# Editing a nanobody against a DUF3168 domain-containing protein

The target is a DUF3168 domain-containing protein, possibly just one domain of it. The site spans several strands bearing aromatic and aliphatic side chains, bordered by loops rich in acidic residues.

Target sequence: MFELLLDIKNALLAAGAKSVELGIEEGISADDTPFIRIVPSMNEAGEFNREDLEFEVYIGTDIKDTLQETYQEHMDFVASIKNSLHLKQIGTGICYFQRAVFDKDVVKNFKVAMMSFALKDIS

Starting nanobody: EVQLVESGGGVVQPGRSLRLSCAASGFLLILNNMHWVRQAPGKGLEWIGNIRPFRDANYNPSLKSLVTISRDDSTNTLYLQMNSLRAEDTAIYYCARDKNPGRRNSPNLDYFDYWGKGTLVTVSS

Modelled complex:
């Protein structure tokens, strides 16, 4: 299971982020932008689904001089991440983009979003 | 430094509503899995609910109709709205951070890495 997470991380290295990491570090800030952080879904006991891996990709991009530039950079980054994972084979599985959720309450220092994916048929 | 500070507790009459606040510093609420928990006098800890990044809140089924968890990202503040308060809702209320933002719920409270000091709510006529 950890190897699949590393494969997902590796698939995202070309997406143009300053860093791609598993998990979200405590002090993440605008200095880390553009960033990608990968968080797998697990049950309350910390266990993964053995047939499919659901995961979220949390992203952050800079606030630019204008709102238009801010959204353009943010949406281009989302598209790059989707293109890096959607319908790609990772291990034995195929990854599917599910949805993106954009925060309406802008974090003061950077633009943040969550992208949801499923890696299917991993067993 | 991570800090969680609850406020808004006090003495309220039965049937009234109350909103508790949890001010977070040292991390961003929008990127973390946050929980509300309470402890009534002489009782164990009771999980109220959580809110994960970019997700709707999940609630203890026994409390679902009485509480609402929300978040204001501009002030980095977590809220617990409680309605139709009863004497049995008298408790110390805590906000806490789950160290795993991907955990869907957490009846095992050992998974929390930071707790606030709590705020006391007393429901008394």
């Amino acid at each position: 299971m950890f190897e699949l997470l590393l494969d997902i991380k590796n698939a995202l290295l070309a997406a143009g982020a300053k860093s791609v990491e598993l998990g979200i570090e405590e002090g993440i800030s605008a200095d880390d932008t553009p960033f990608i952080r990968i968080v797998p879904s697990m049950n309350e006991a910390g266990e993964f689904n053995r047939e499919d891996l659901e995961f979220e990709v949390y992203i952050g991009t800079d606030i630019k001089d204008t709102l238009q530039e801010t959204y353009q950079e943010h949406m281009d980054f989302v598209a790059s991440i989707k293109n890096s994972l959607h319908l790609k084979q990772i291990g034995t599985g195929i990854c599917y983009f599910q949805r993106a959720v954009f925060d309406k309450d802008v974090v003061k220092n950077f633009k943040v979003a969550m992208m949801s994916f499923a890696l299917k048929d991993i067993s | 430094e991570v800090q969680l500070v609850e406020s808004g507790g006090g003495v309220v009459q039965p049937g009234r509503s109350l909103r508790l606040s949890c001010a977070a510093s040292g991390f961003l609420l929008i990127l973390n899995n946050m929980h509300w928990v309470r402890q009534a006098p002489g009782k164990g800890l009771e999980w109220i609910g959580n809110i994960r990044p970019f997700r709707d809140a999940n609630y203890n089924p026994s409390l679902k109709s009485l509480v609402t968890i929300s978040r204001d990202d501009s002030t980095n503040t977590l809220y617990l709205q409680m309605n139709s308060l009863r004497a049995e809702d008298t408790a110390i209320y805590y906000c806490a951070r789950d160290k795993n933002p991907g955990r869907r719920n957490s009846p095992n409270l050992d998974y929390f890495d930071y707790w606030g000091k709590g705020t006391l709510v007393t429901v008394s006529s």

All structures and outcomes here are computed predictions, not laboratory measurements. Numbering is sequential along each chain rather than following an antibody scheme, and edits always refer to the binder.

## 1. R104K

Arg104 in CDR3 forms a salt bridge with target Glu54. The predicted interaction benefits from R104K. Lysine keeps the bridge and adds a backbone-to-backbone hydrogen bond with target Met42, while binder Ser106 meets target Glu44. The slimmer side chain may let the loop settle closer. This becomes the best design so far.

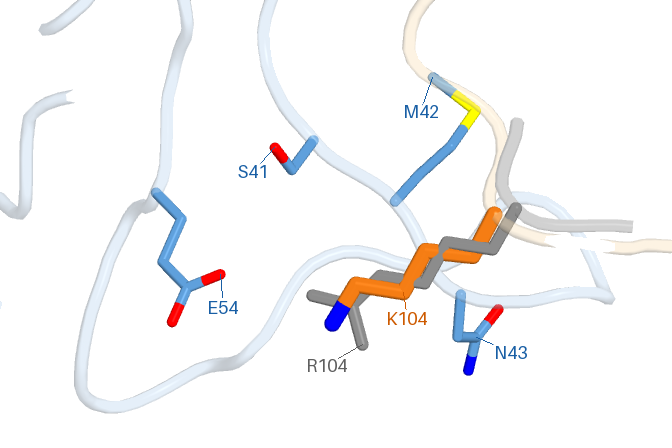
R104K with target Met42 and Glu54, showing the old side chain in gray, the new one in orange and target residues in blue. Dashes in these pictures mark polar contacts in a single prediction; the text goes by what most predictions agree on, which may be fewer bonds.

## 2. G26L and R103S

Gly26 in CDR1 grazes target Glu26, and Arg103 in CDR3 rests on target Met42. The variant is expected to lose much of its affinity. It has no reliable pose, and lost glycine flexibility cannot be separated from lost arginine packing as the cause.

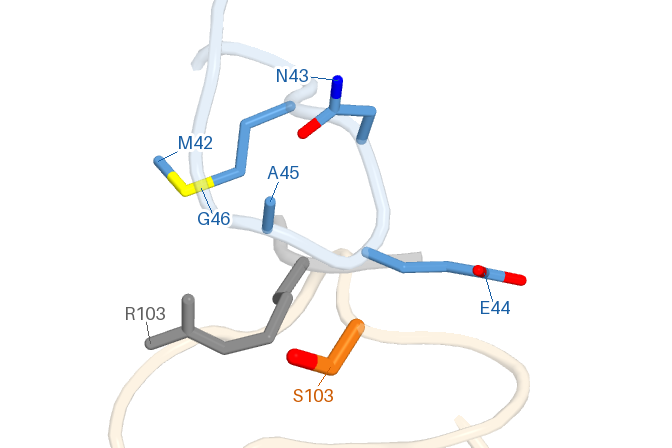
R103S laid onto the earlier pose, near target Met42 and Glu44.

## 3. G102A

Gly102 in CDR3 shares a backbone hydrogen bond with target Met42. With G102A, predicted affinity decreases. Alanine only brushes the target, and the bond disappears. Its methyl group may hinder the close approach that backbone pairing needs.

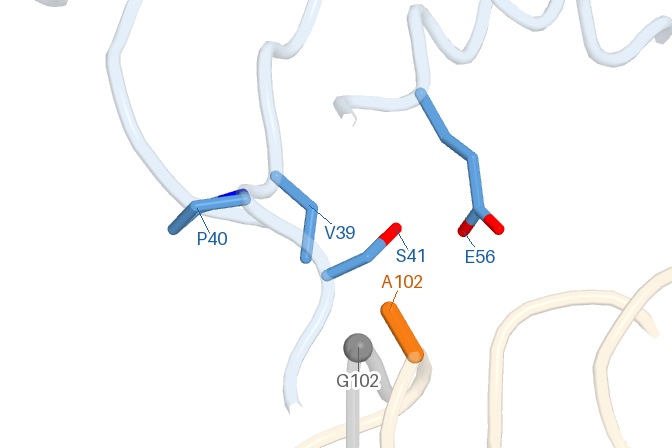
G102A with target Val39, Pro40, Ser41 and Glu56.

## 4. N100F

Asn100 in CDR3 lies against target Met42. According to the prediction, the variant binds worse than the best design so far. Phenylalanine still touches Met42, while binder Leu31 trades target Ile24 for Phe35 and binder Tyr114 gains a hydrogen bond to target Glu26. These contacts do not explain the decline.

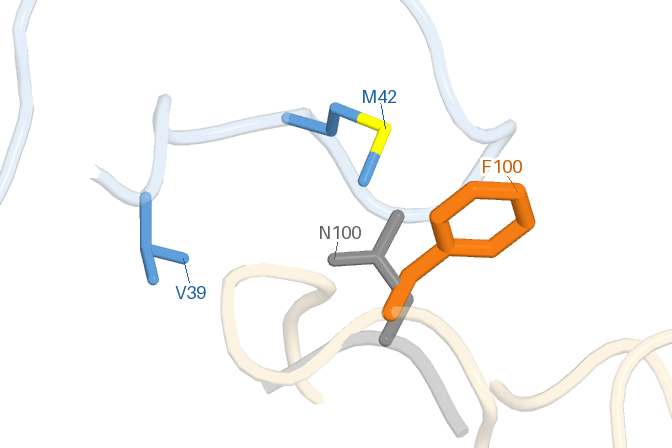
N100F with target Val39 and Met42.

## 5. F54L

Phe54 in CDR2 covers target Tyr58, Val101, Asp103, Val112, Ala113 and Met114. The modelled interaction suffers greatly with F54L, and no dependable pose emerges. Leucine is hydrophobic too, but probably cannot replace a flat ring on this broad patch.

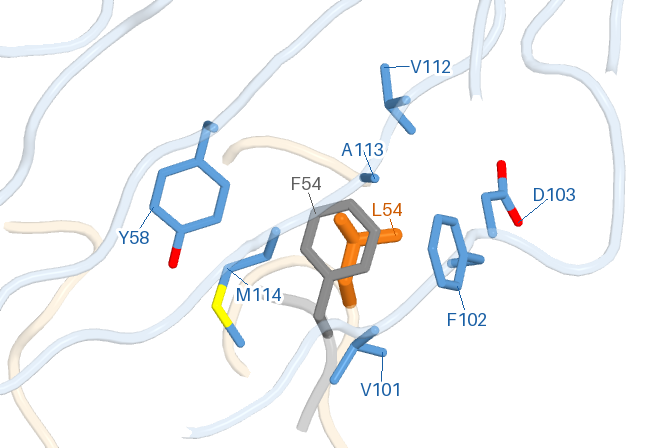
F54L with target Tyr58, Val101, Val112 and Met114.

## 6. L31I and K104R

Leu31 in CDR1 touches target Ile24 and Tyr58, while Lys104 bonds to target Met42 and Glu54. The variant is predicted to lose affinity. The pose shifts: Ile31 reaches target Ile28, Phe35 and Tyr58, but Arg104 only skims target Glu44, and both backbone bonds to Met42 vanish. Either edit could be responsible.

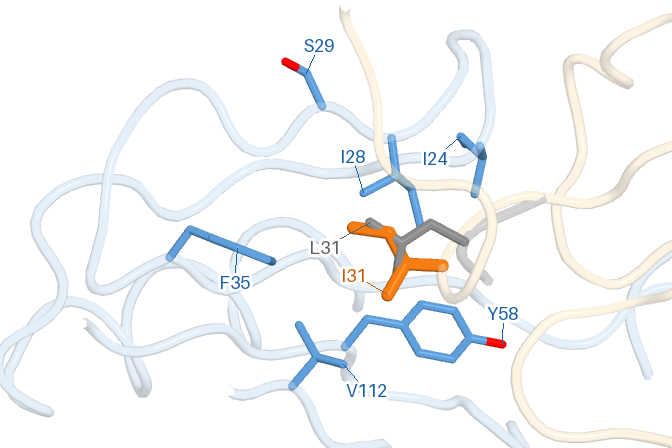
L31I with target Ile24, Ile28, Phe35 and Tyr58.

## 7. R103K

Binder Arg103 leans on target Met42. With R103K, affinity is expected to decrease. Lysine makes only faint contact with target Glu44, and both backbone bonds to Met42 go, as does the salt bridge from binder Arg97 to target Glu26. Since charge is conserved, arginine's shape probably helps seat the loop.

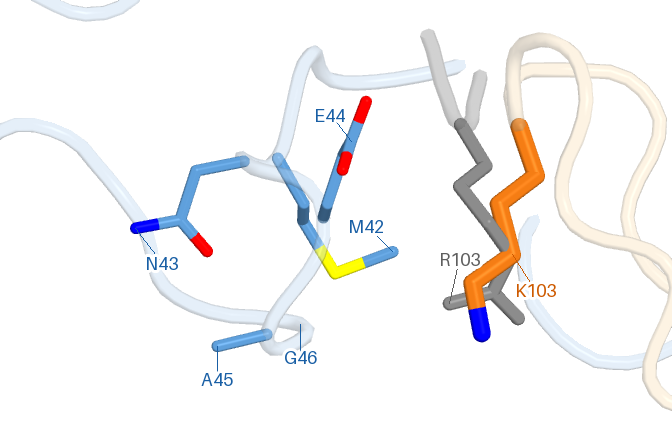
R103K with target Met42 and Glu44.

## 8. F54I

Binder Phe54 sits on the strands around target Tyr58 and Val112. The prediction has the F54I variant binding far worse than the best design so far. The binder shifts, leaving Ile54 against target Val39 instead. A shorter, branched side chain seems unable to anchor the original pose.

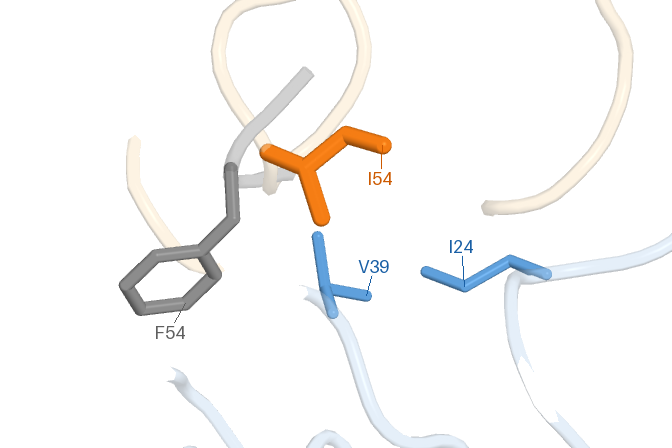
F54I near target Ile24 and Val39, with the old binder laid onto the new pose.

## 9. L31V and Y111R

Leu31 contacts target Ile24 and Tyr58, and Tyr111 in CDR3 just reaches target Glu44 and Ala45. The computed interaction suffers severely, with no trustworthy pose. Valine may be too short, or arginine may disturb CDR3.

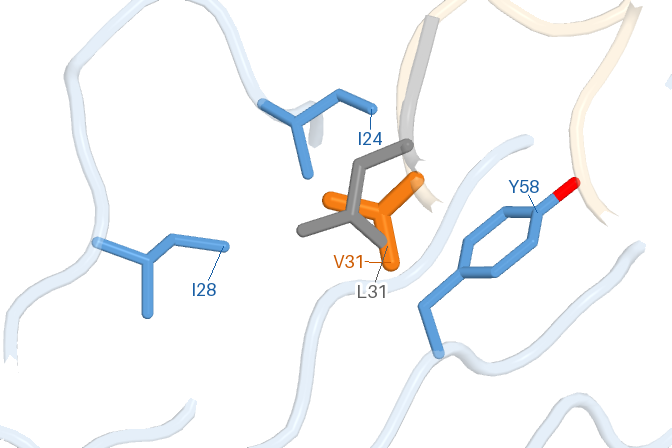
L31V with target Ile24, Ile28 and Tyr58.

## 10. F54K

The patch beneath binder Phe54 is mostly nonpolar but includes target Asp103. The F54K variant is predicted to lose affinity sharply and cannot be placed with confidence. Any attraction to Asp103 probably fails to repay losing the ring and burying a charge.

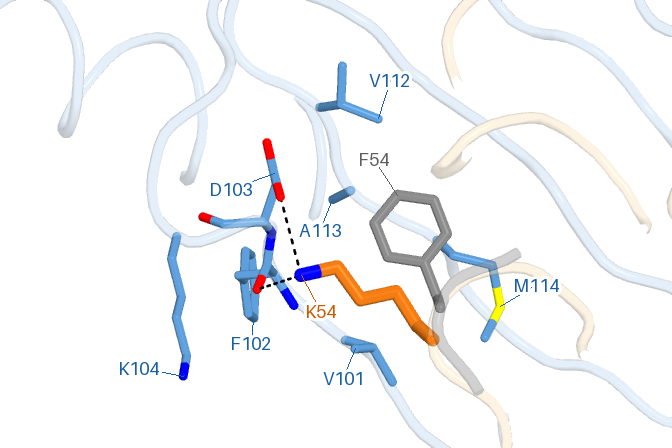
F54K with target Val101, Asp103, Val112 and Met114.

## 11. L28G

Leu28 in CDR1 nestles against target Val107 and Phe110. With L28G, predicted affinity falls steeply, and the pose is unresolved. Glycine removes the hydrophobic side chain and may also loosen the loop.

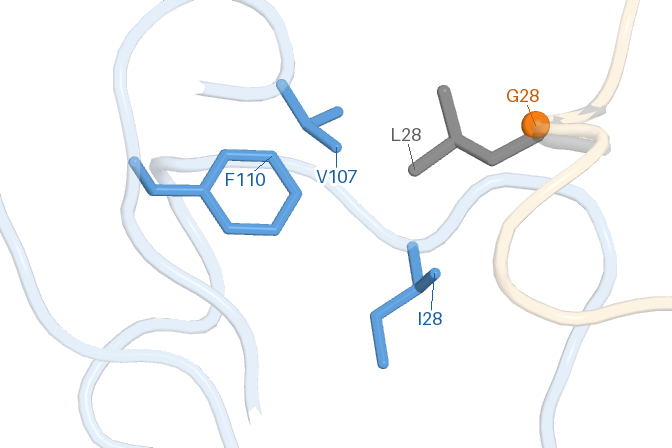
L28G laid onto the earlier pose, near target Val107 and Phe110.

## 12. L31F and Y111F

Leu31 rests on target Ile24 and Tyr58, while Tyr111 grazes target Glu44 and Ala45. According to the prediction, this variant binds far better than the best design so far.

Phe31 keeps both contacts and adds target Ile28, Phe35 and Val112, whereas Phe111 stays peripheral. Fuller filling of a hydrophobic pocket is a plausible reason, though neither edit is tested alone. Both carry forward with R104K in the new best design so far.

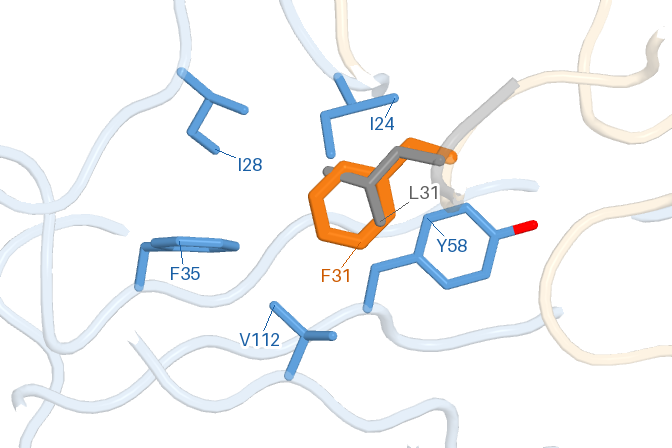
L31F with target Ile24, Ile28, Phe35, Tyr58 and Val112.

## 13. F31T and F111M

Phe31 fills the pocket around target Phe35, and Phe111 lightly touches target Glu44 and Ala45. The predicted interaction suffers heavily, leaving no reliable pose. Small, polar threonine probably suits the pocket poorly, although methionine may contribute.

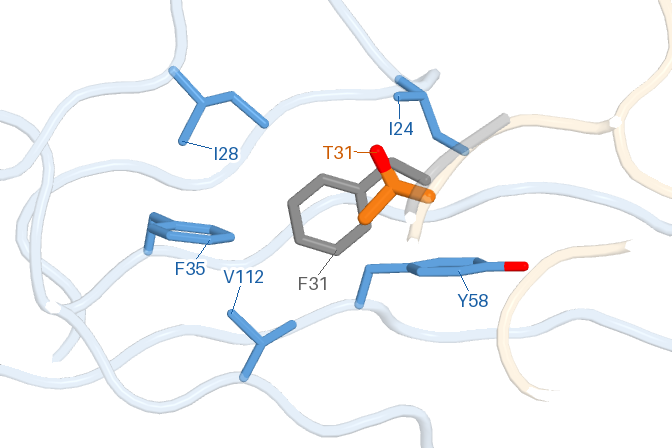
F31T with target Ile24, Phe35 and Tyr58.

## 14. G26K and K104Y

Binder Gly26 brushes target Glu26, and the Lys104 backbone pairs with target Met42. The variant is expected to lose affinity. Lys26 forms no salt bridge, Tyr104 merely skims target Glu44, and both backbone bonds to Met42 disappear. This suggests an unseated CDR3, without isolating either edit.

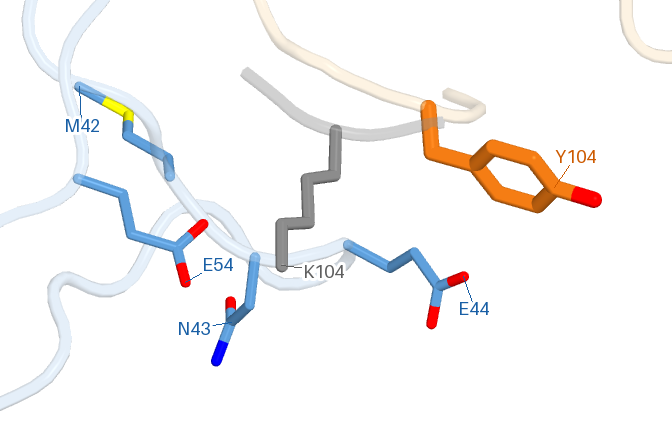
K104Y with target Met42, Glu44 and Glu54.

## 15. N100F

Binder Asn100 still touches target Met42 in the best design so far. With N100F, predicted affinity stays about the same. Phenylalanine keeps that contact while binder Arg103 loses its own with Met42, so the larger ring appears to bring no net benefit.

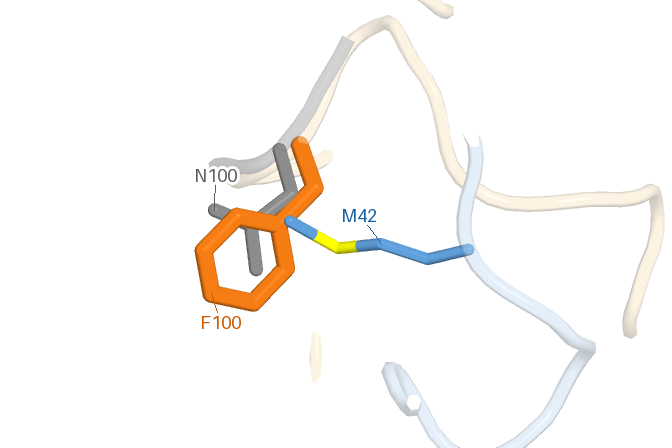
N100F with target Met42.

## 16. F31L and F54I

Phe31 and Phe54 occupy neighboring patches that share target Tyr58 and Val112. The variant is predicted to bind far worse than the best design so far. Leu31 leaves the pocket for target Phe110, while Ile54 reaches the usual patch. Touching the same residues may not reproduce a ring's fit, but the two effects cannot be separated.

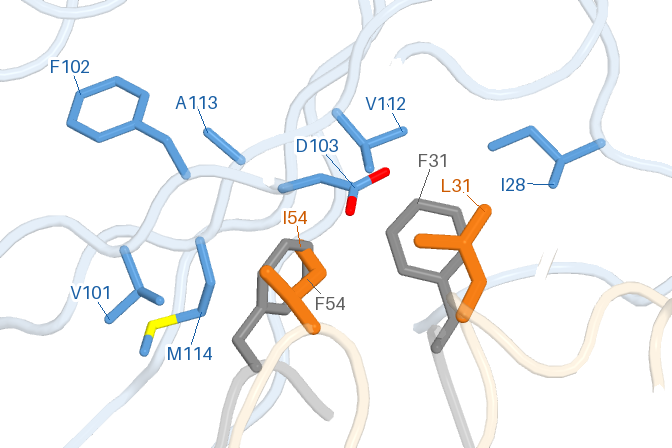
F54I and F31L with target Ile28, Val101, Val112 and Met114.

## 17. G102A

Binder Gly102 retains its backbone bond to target Met42. The modelled interaction suffers with G102A. Alanine loses the bond, and binder Asn100, Arg103 and Lys104 also lose their hold on Met42. The loop again seems to depend on glycine's small size or flexibility.

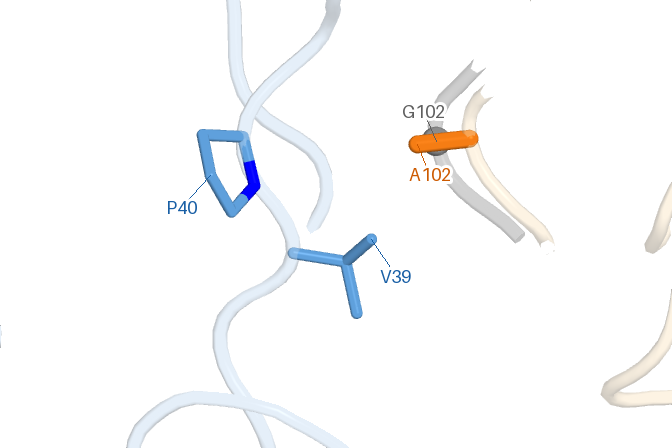
G102A with target Val39 and Pro40.

## 18. F54V and G102N

Phe54 covers the patch around target Val112, and Gly102 pairs with target Met42. The variant is expected to lose a great deal of affinity, and its placement is uncertain. Both edits may contribute, since each position has fared poorly when changed alone.

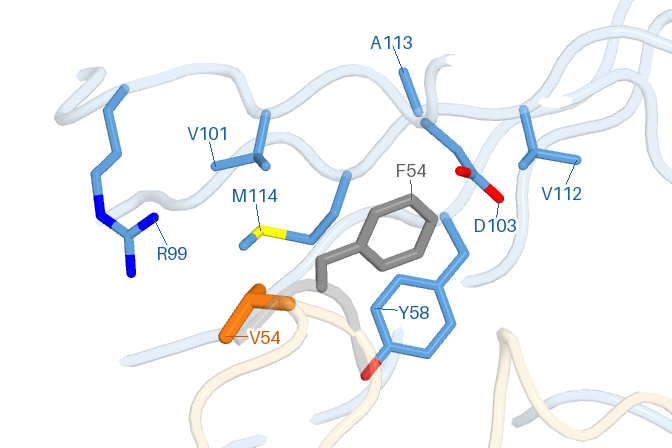
F54V laid onto the earlier pose, near target Tyr58, Val101 and Met114.

## The final design and what the target wants

The best design overall is variant 12, carrying L31F, R104K and Y111F. It is predicted to bind far better than the start, with moderate confidence in its interface.

Final sequence: EVQLVESGGGVVQPGRSLRLSCAASGFLLIFNNMHWVRQAPGKGLEWIGNIRPFRDANYNPSLKSLVTISRDDSTNTLYLQMNSLRAEDTAIYYCARDKNPGRKNSPNLDFFDYWGKGTLVTVSS

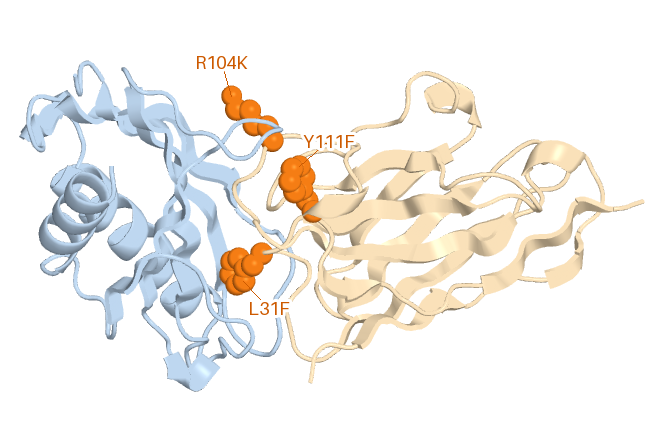
The final complex, with the target pale blue, the binder pale orange and side chains that differ from the start as orange spheres.

The predictions favor two aromatic rings around target Tyr58 and Val112. Binder Phe31 extends toward target Ile24, Ile28 and Phe35, and binder Phe54 covers target Val101, Ala113 and Met114. Beside them, binder Leu28 supplies hydrophobic contact with target Val107 and Phe110.

In CDR3, they favor Gly102, Arg103 and Lys104, which hold target Met42 through packing and two backbone hydrogen bonds. Binder Arg55 and Arg97 form salt bridges with target Glu56 and Glu26, respectively, though no edit tests them. The separate contribution of binder Phe111 is unknown.

The predictions argue against aliphatic or positively charged replacements for binder Phe54, stripping the side chain from Leu28, and adding one at Gly102. Smaller residues at position 31 also fare poorly, though always alongside another edit, and a ring at position 100 brings no gain. Even arginine and lysine are not interchangeable: the predictions prefer arginine at 103 and lysine at 104.